Substitutions in a minibinder against a bacterial transketolase domain protein

The target is a bacterial transketolase C-terminal domain-containing protein.

Target sequence: MLTEGGEPLHAGDYQFKPGCDEIVREGDAGWIVSFGDMLHRCLHVVETLRTEGISVGLVNKPTLNTVDDDVIVQLGTSPFILVVESLNQRTGLGIRYGTWLLERGLTPRYAHMGTTRPGNCGQAEQIPHQGLAPADIEAKVRAMLAL

Starting binder, 77 residues: SYRMQLIRIYKFLKKHPKKLIKAAYIINQYIWKNRKNPKARRVFKRIKKLVYKAIKTKKPSSVRRVLRKIKKYIKQA

A model of the two together, with the target as the first chain:
Amino acid sequence: MLTEGGEPLHAGDYQFKPGCDEIVREGDAGWIVSFGDMLHRCLHVVETLRTEGISVGLVNKPTLNTVDDDVIVQLGTSPFILVVESLNQRTGLGIRYGTWLLERGLTPRYAHMGTTRPGNCGQAEQIPHQGLAPADIEAKVRAMLAL
Amino acid sequence: SYRMQLIRIYKFLKKHPKKLIKAAYIINQYIWKNRKNPKARRVFKRIKKLVYKAIKTKKPSSVRRVLRKIKKYIKQA
């Protein structure tokens, strides 16, 4: 429904509804937050670590402009959060999520991975070029575990 | 020992009943620290669930329930 001034009344209301983030795997050691084409790569890493007795959680965040308040508190009180995405590292979810954490006084160890070079990062051939292969993600998670 | 960890979080939350986010952080550290002790991990995970419920509800009764549960686990540890 539009306001008298032509602005969609419900467009603003729809934006105030928190998107529901999906906890794909629970974890004690820390959390990966991801979406889209990177989710399955992160899941592979999480499952690999689980076979070693290392319980890292995984969250699917399908909405990039909203905050699931329950999820961010759960993750933000954990030992670490790693955001993994195929969007540009300097403008993607990782920049936003870090800001949302700080605004809430949440200070887990924090890192994010995204694209850093020109190219379309959403095809399998481009992922290793961007340093976003499962092995790269696993190495980053292990580095965060060691801290 | 995880008994001492339970005592520490009990005393912290009793003194600072409104610092639930910090309490959750401390409990998560203890879960990781006790990753090779299944009994301790289960105990801290149960306490964590109650702390998150207390954060969500923001009722003093929720905090008292957390404290009661921790005290019970201290006796059992």

Every structure and outcome here is a computed prediction rather than a measurement.

Trial 1. The starting design, the first running best, receives A24->H and Y25->N. Both original residues, in binder helix 2, rest against target T77. With these substitutions, the binder is predicted to bind less well. No reliable pose emerges, and the effects of the two changes cannot be separated.

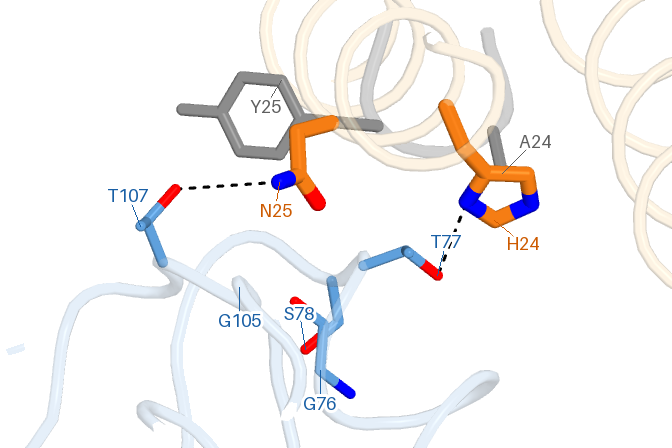
A24->H and Y25->N near target G76, T77 and S78, with old side chains gray, new ones orange and target residues blue. Each close-up shows one of several predicted models, with close polar atoms joined by dashes; a bond that most other predictions lack is treated as absent in the text.

Trial 2. The substitutions are W32->Y and K56->N. Binder W32, in helix 2, contacts target A29 and L145, while K56, in helix 3, forms a salt bridge with target D70. The pair is predicted to reduce affinity. The pose becomes uncertain; the smaller ring, the lost charge or both may be responsible.

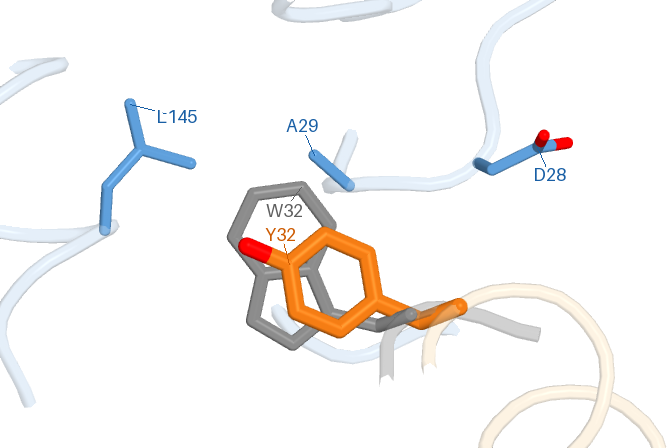
W32->Y beside target D28, A29 and L145.

Trial 3. Y25->T shrinks a side chain lying on target T77, and K56->R changes the partner of target D70. Predicted binding improves, and this variant becomes the running best. T25 and R56 only graze those residues, and binder Y52 loses its hydrogen bond to the backbone of target Q74. These contacts do not explain the gain.

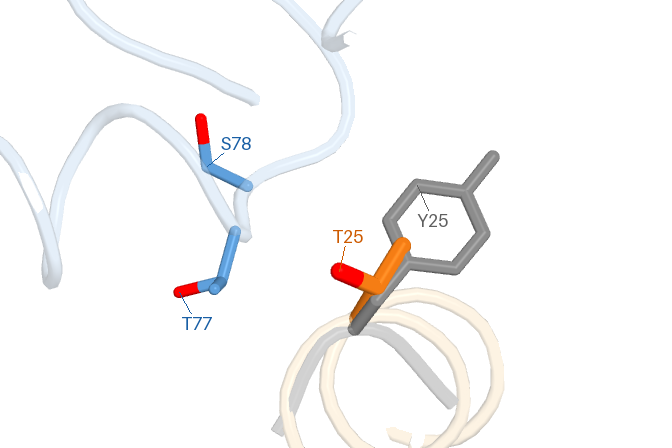
Y25->T beside target T77 and S78.

Trial 4. K45->Y replaces a helix 3 lysine that forms a salt bridge with target D28. For this variant, predicted affinity declines. Y45 makes no lasting contact, and binder I21 loses a contact with target T77, although R56 settles against target D70. The exposed loop aspartate probably favors a positive partner over a neutral ring.

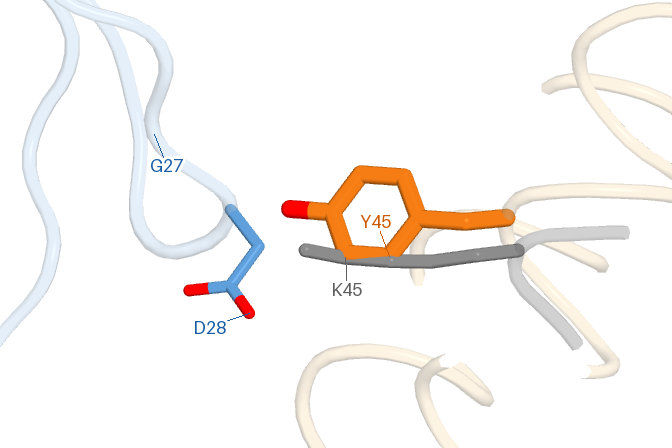
K45->Y near target G27 and D28.

Trial 5. R56->M removes a positive charge in light contact with target D70. The variant is expected to associate less readily than the running best. M56 lies against target V73 and Y52 regains its backbone hydrogen bond, but I21 loses touch with target T77. A charge near D70 may be worth more than the new hydrophobic contact.

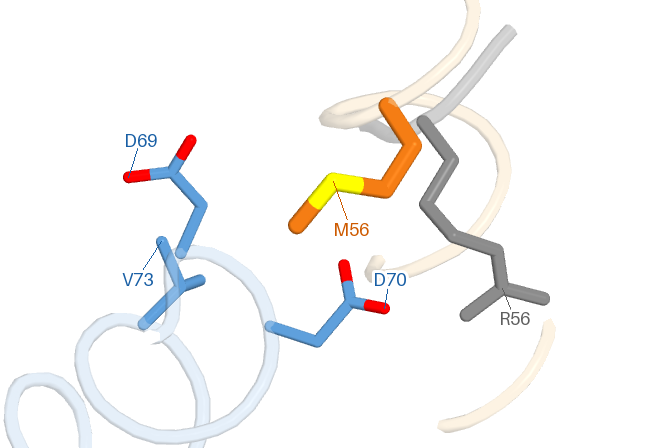
R56->M near target D69, D70 and V73.

Trial 6. A40->P alters a helix 3 residue with no persistent target contact. Given this substitution, the binder is predicted to bind better, and P40 is carried forward. Proline makes no steady contact either. Elsewhere, Y52 recovers its bond to the target Q74 backbone and R56 rests on target D70, while R41 loses its salt bridge to target D28. The benefit may be indirect, through proline's restriction of the backbone.

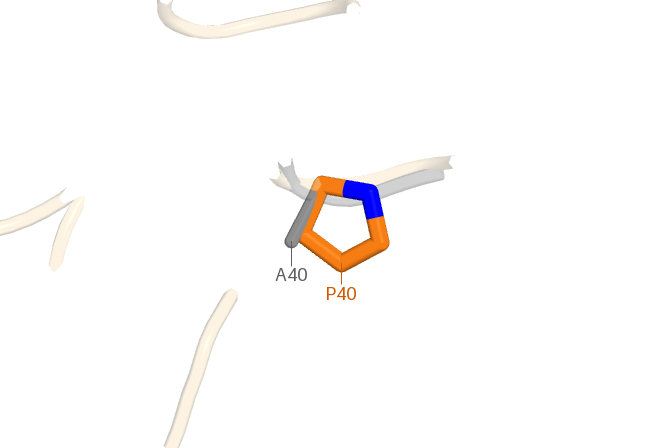
A40->P, with no target residue near enough to draw.

Trial 7. N28->V replaces a helix 2 asparagine that hydrogen-bonds to target T77, including its backbone, and touches target S78. The substitution is predicted to reduce affinity greatly. No dependable pose is found. Valine's side chain cannot form hydrogen bonds, which probably removes an anchor.

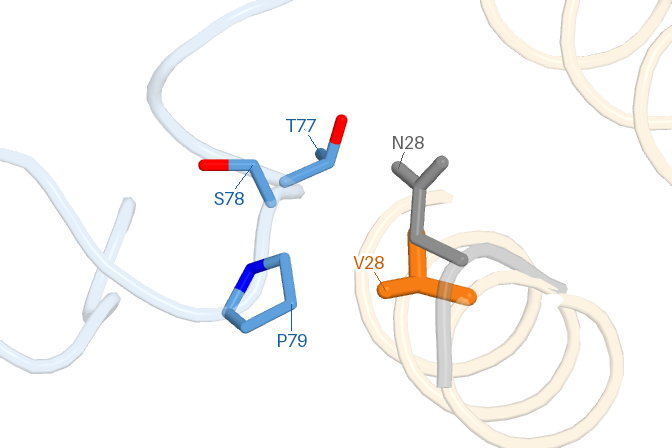
N28->V beside target T77, S78 and P79.

Trial 8. Y52->R replaces a helix 3 tyrosine that lies across target V73 and Q74 and hydrogen-bonds to T77 and the Q74 backbone. Predicted binding deteriorates sharply, and the binder cannot be placed with confidence. Arginine can donate hydrogen bonds, but probably cannot reproduce the fit of a rigid ring tipped with a hydroxyl.

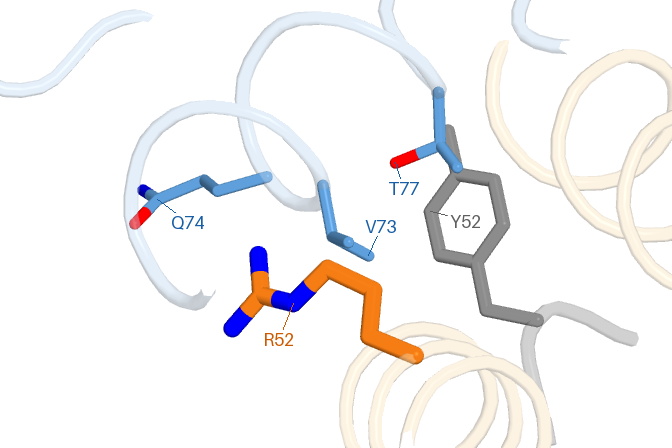
Y52->R beside target V73, Q74 and T77.

Trial 9. I31->M changes a helix 2 residue nestled against target D28. For this variant, modelled affinity falls. M31 only brushes D28, whose salt bridge passes from binder K45 to R41. Branched isoleucine seems to fit this loop more snugly than flexible methionine.

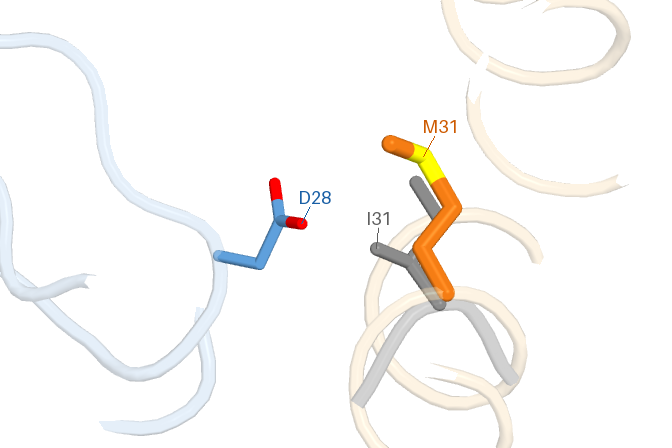
I31->M beside target D28.

Trial 10. Y52->M revisits the tyrosine that contacts target V73, Q74 and T77. The variant is expected to associate far less readily than the running best. M52 still covers V73 and Q74, and R41 gains a salt bridge to target D28, but both of tyrosine's hydrogen bonds disappear. Together with trial 8, this suggests that the position needs both shape and polar bonding.

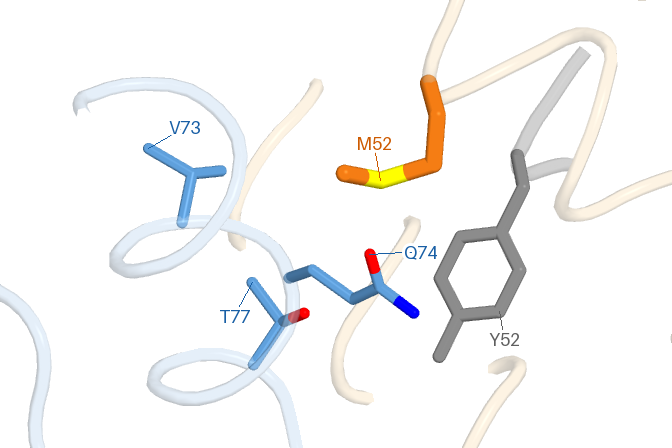
Y52->M beside target V73, Q74 and T77.

Trial 11. A24->E puts a longer, acidic side chain where alanine meets target T77. With glutamate here, the binder is expected to bind less well. It adopts a different pose, with E24 touching target P79 and forming a salt bridge with target R109. The original arrangement may leave room only for a small residue, as would also fit trial 1.

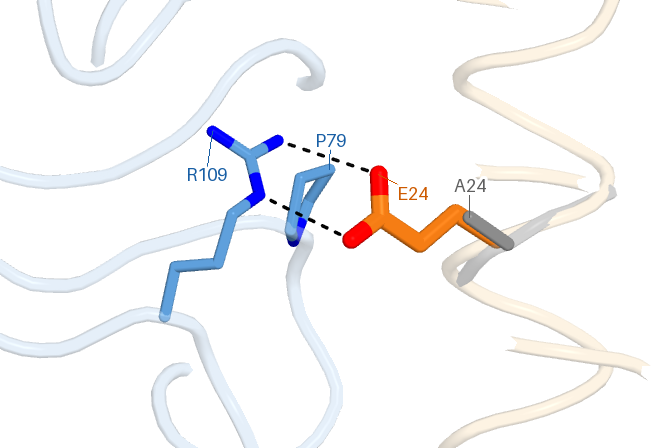
A24->E near target P79 and R109, with the old binder laid onto the new pose.

Trial 12. T25->Y restores the starting residue where threonine grazes target T77. This is predicted to lower affinity greatly. Y25 also only skims T77, and R41 gains a salt bridge to target D28, so the contacts leave the loss unexplained. The reversal does suggest that T25 contributed to the gain in trial 3.

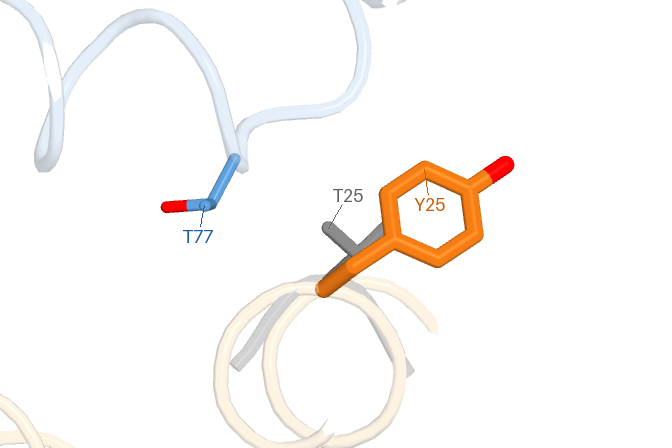
T25->Y beside target T77.

Trial 13. N28->L exchanges the asparagine bonded to target T77 for a hydrophobic residue of similar size. Predicted binding deteriorates severely, leaving no trustworthy pose. Since valine and leucine fare alike, the missing amide is a likelier cause than size.

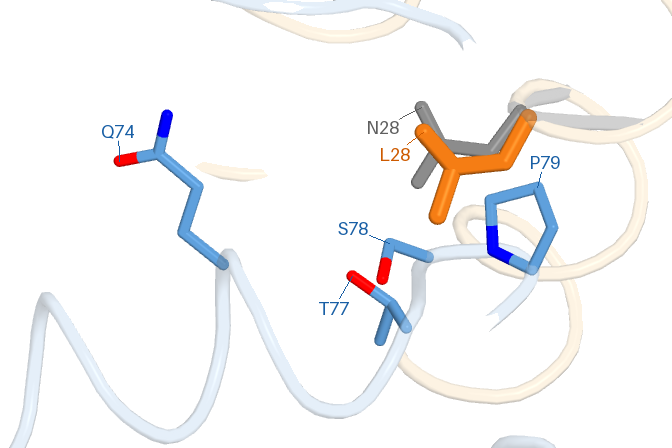
N28->L near target Q74, T77, S78 and P79, with the variant laid onto the earlier design's pose.

Trial 14. T25->R and R41->K change binder residues that lightly touch target T77 and D28, respectively. For this variant, predicted affinity drops steeply, and the pose is unresolved. A large residue at 25 may be unfavorable, as in trial 12, but the lysine could also contribute.

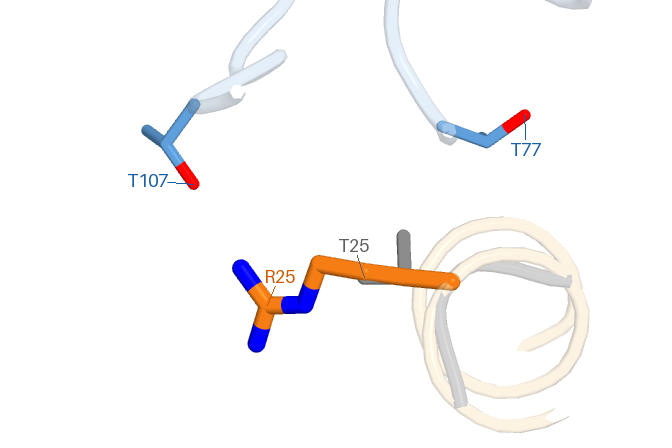
T25->R near target T77 and T107, with the variant laid onto the earlier design's pose.

Trial 15. I31->E and R56->P replace binder residues resting on target D28 and D70, respectively. The variant is expected to associate much less readily than the running best. No convincing pose forms. Glutamate could repel D28, while proline removes the charge near D70 and could distort helix 3; either might suffice.

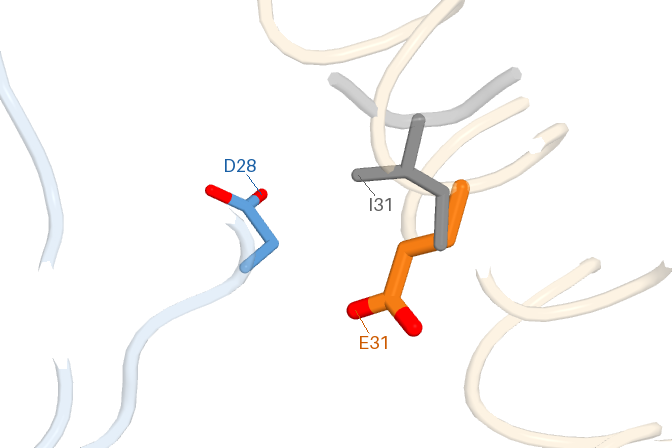
I31->E beside target D28.

Trial 16. K48->R changes a helix 3 lysine that has no steady target contact. With arginine here, the binder is predicted to bind better, and the variant becomes the running best. R48 makes no lasting contact either, and Y52 loses its bond to the target Q74 backbone. The contacts offer no reason for the improvement.

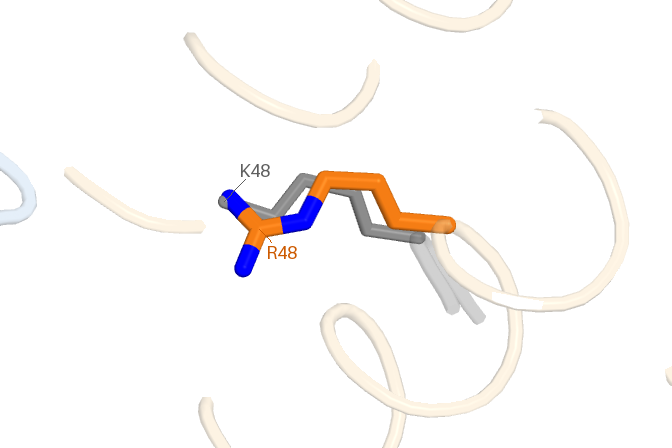
K48->R, with no target residue close enough to show.

Trial 17. I31->F and R41->Q alter two binder neighbors of target D28, the first pressed against it and the second just reaching it. The pair is predicted to reduce affinity substantially. No reliable pose results. The phenyl ring may crowd the loop, though this trial cannot separate that from the loss of arginine.

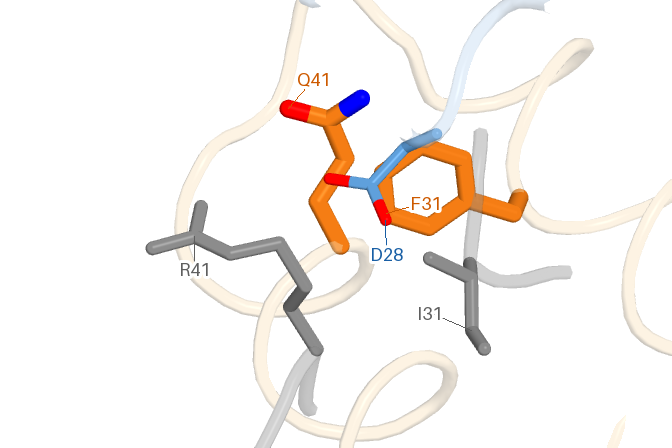
I31->F and R41->Q beside target D28.

Trial 18. I21->R replaces a helix 2 isoleucine that contacts target T77 and L106. Predicted binding worsens greatly, and the binder's placement becomes uncertain. A long, charged side chain probably suits the nonpolar surface of L106 poorly.

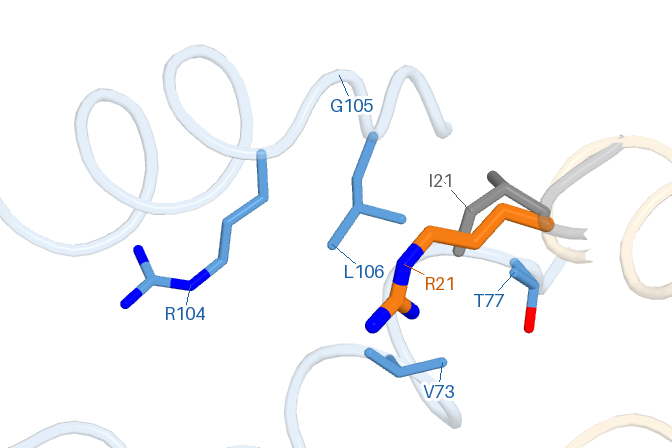
I21->R near target T77, R104 and L106, with the variant laid onto the earlier design's pose.

Trial 19. R41->Q and I47->L both lie in helix 3, where R41 grazes target D28 and I47 has no steady target contact. For this variant, predicted affinity improves, and both substitutions are kept. Q41 and L47 engage the target as little as their predecessors. However, R48 now forms a salt bridge with D28 and W32 reaches target I54, while N28 loses contact with target S78. The new contacts may explain the gain, but neither substitution can be credited alone. Because Q41 is tolerated here, F31 is the likelier liability in trial 17.

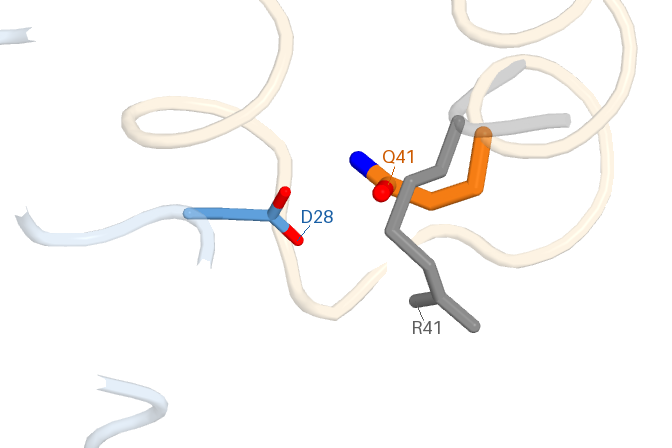
R41->Q beside target D28.

The best design overall carries Y25->T, A40->P, R41->Q, I47->L, K48->R and K56->R. Its interface is modelled with confidence, and it is predicted to bind far better than the starting design.

Final binder: SYRMQLIRIYKFLKKHPKKLIKAATIINQYIWKNRKNPKPQRVFKRLRKLVYKAIRTKKPSSVRRVLRKIKKYIKQA

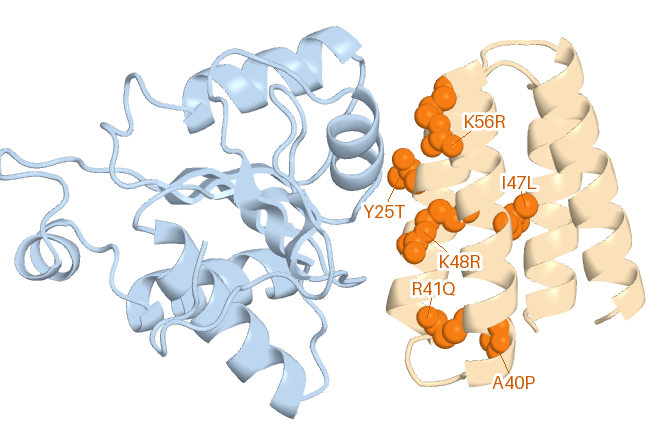
The whole final complex, with the target pale blue, the binder pale orange and side chains that differ from the start as orange spheres.

The predictions favor a binder anchored on target T77 by an amide at position 28 and a tyrosine at 52, whose ring also covers target V73 and Q74. Around this center, they favor small residues at 24 and 25 and isoleucine at 21 against target L106. Binder I55 on target V73 and W32 on the target's D28, A29 and I54 add packing, though neither is tested alone.

At the acidic sites, the predictions favor isoleucine at 31 against target D28, with positive side chains at 45 and 48, and a positive residue at 56 near target D70. Changes with little direct contact, such as P40, can also help. The substitutions to avoid are those that remove the hydrogen bonds to T77, enlarge positions 24 or 25, put charge at 21 or 31, or neutralize 45 or 56.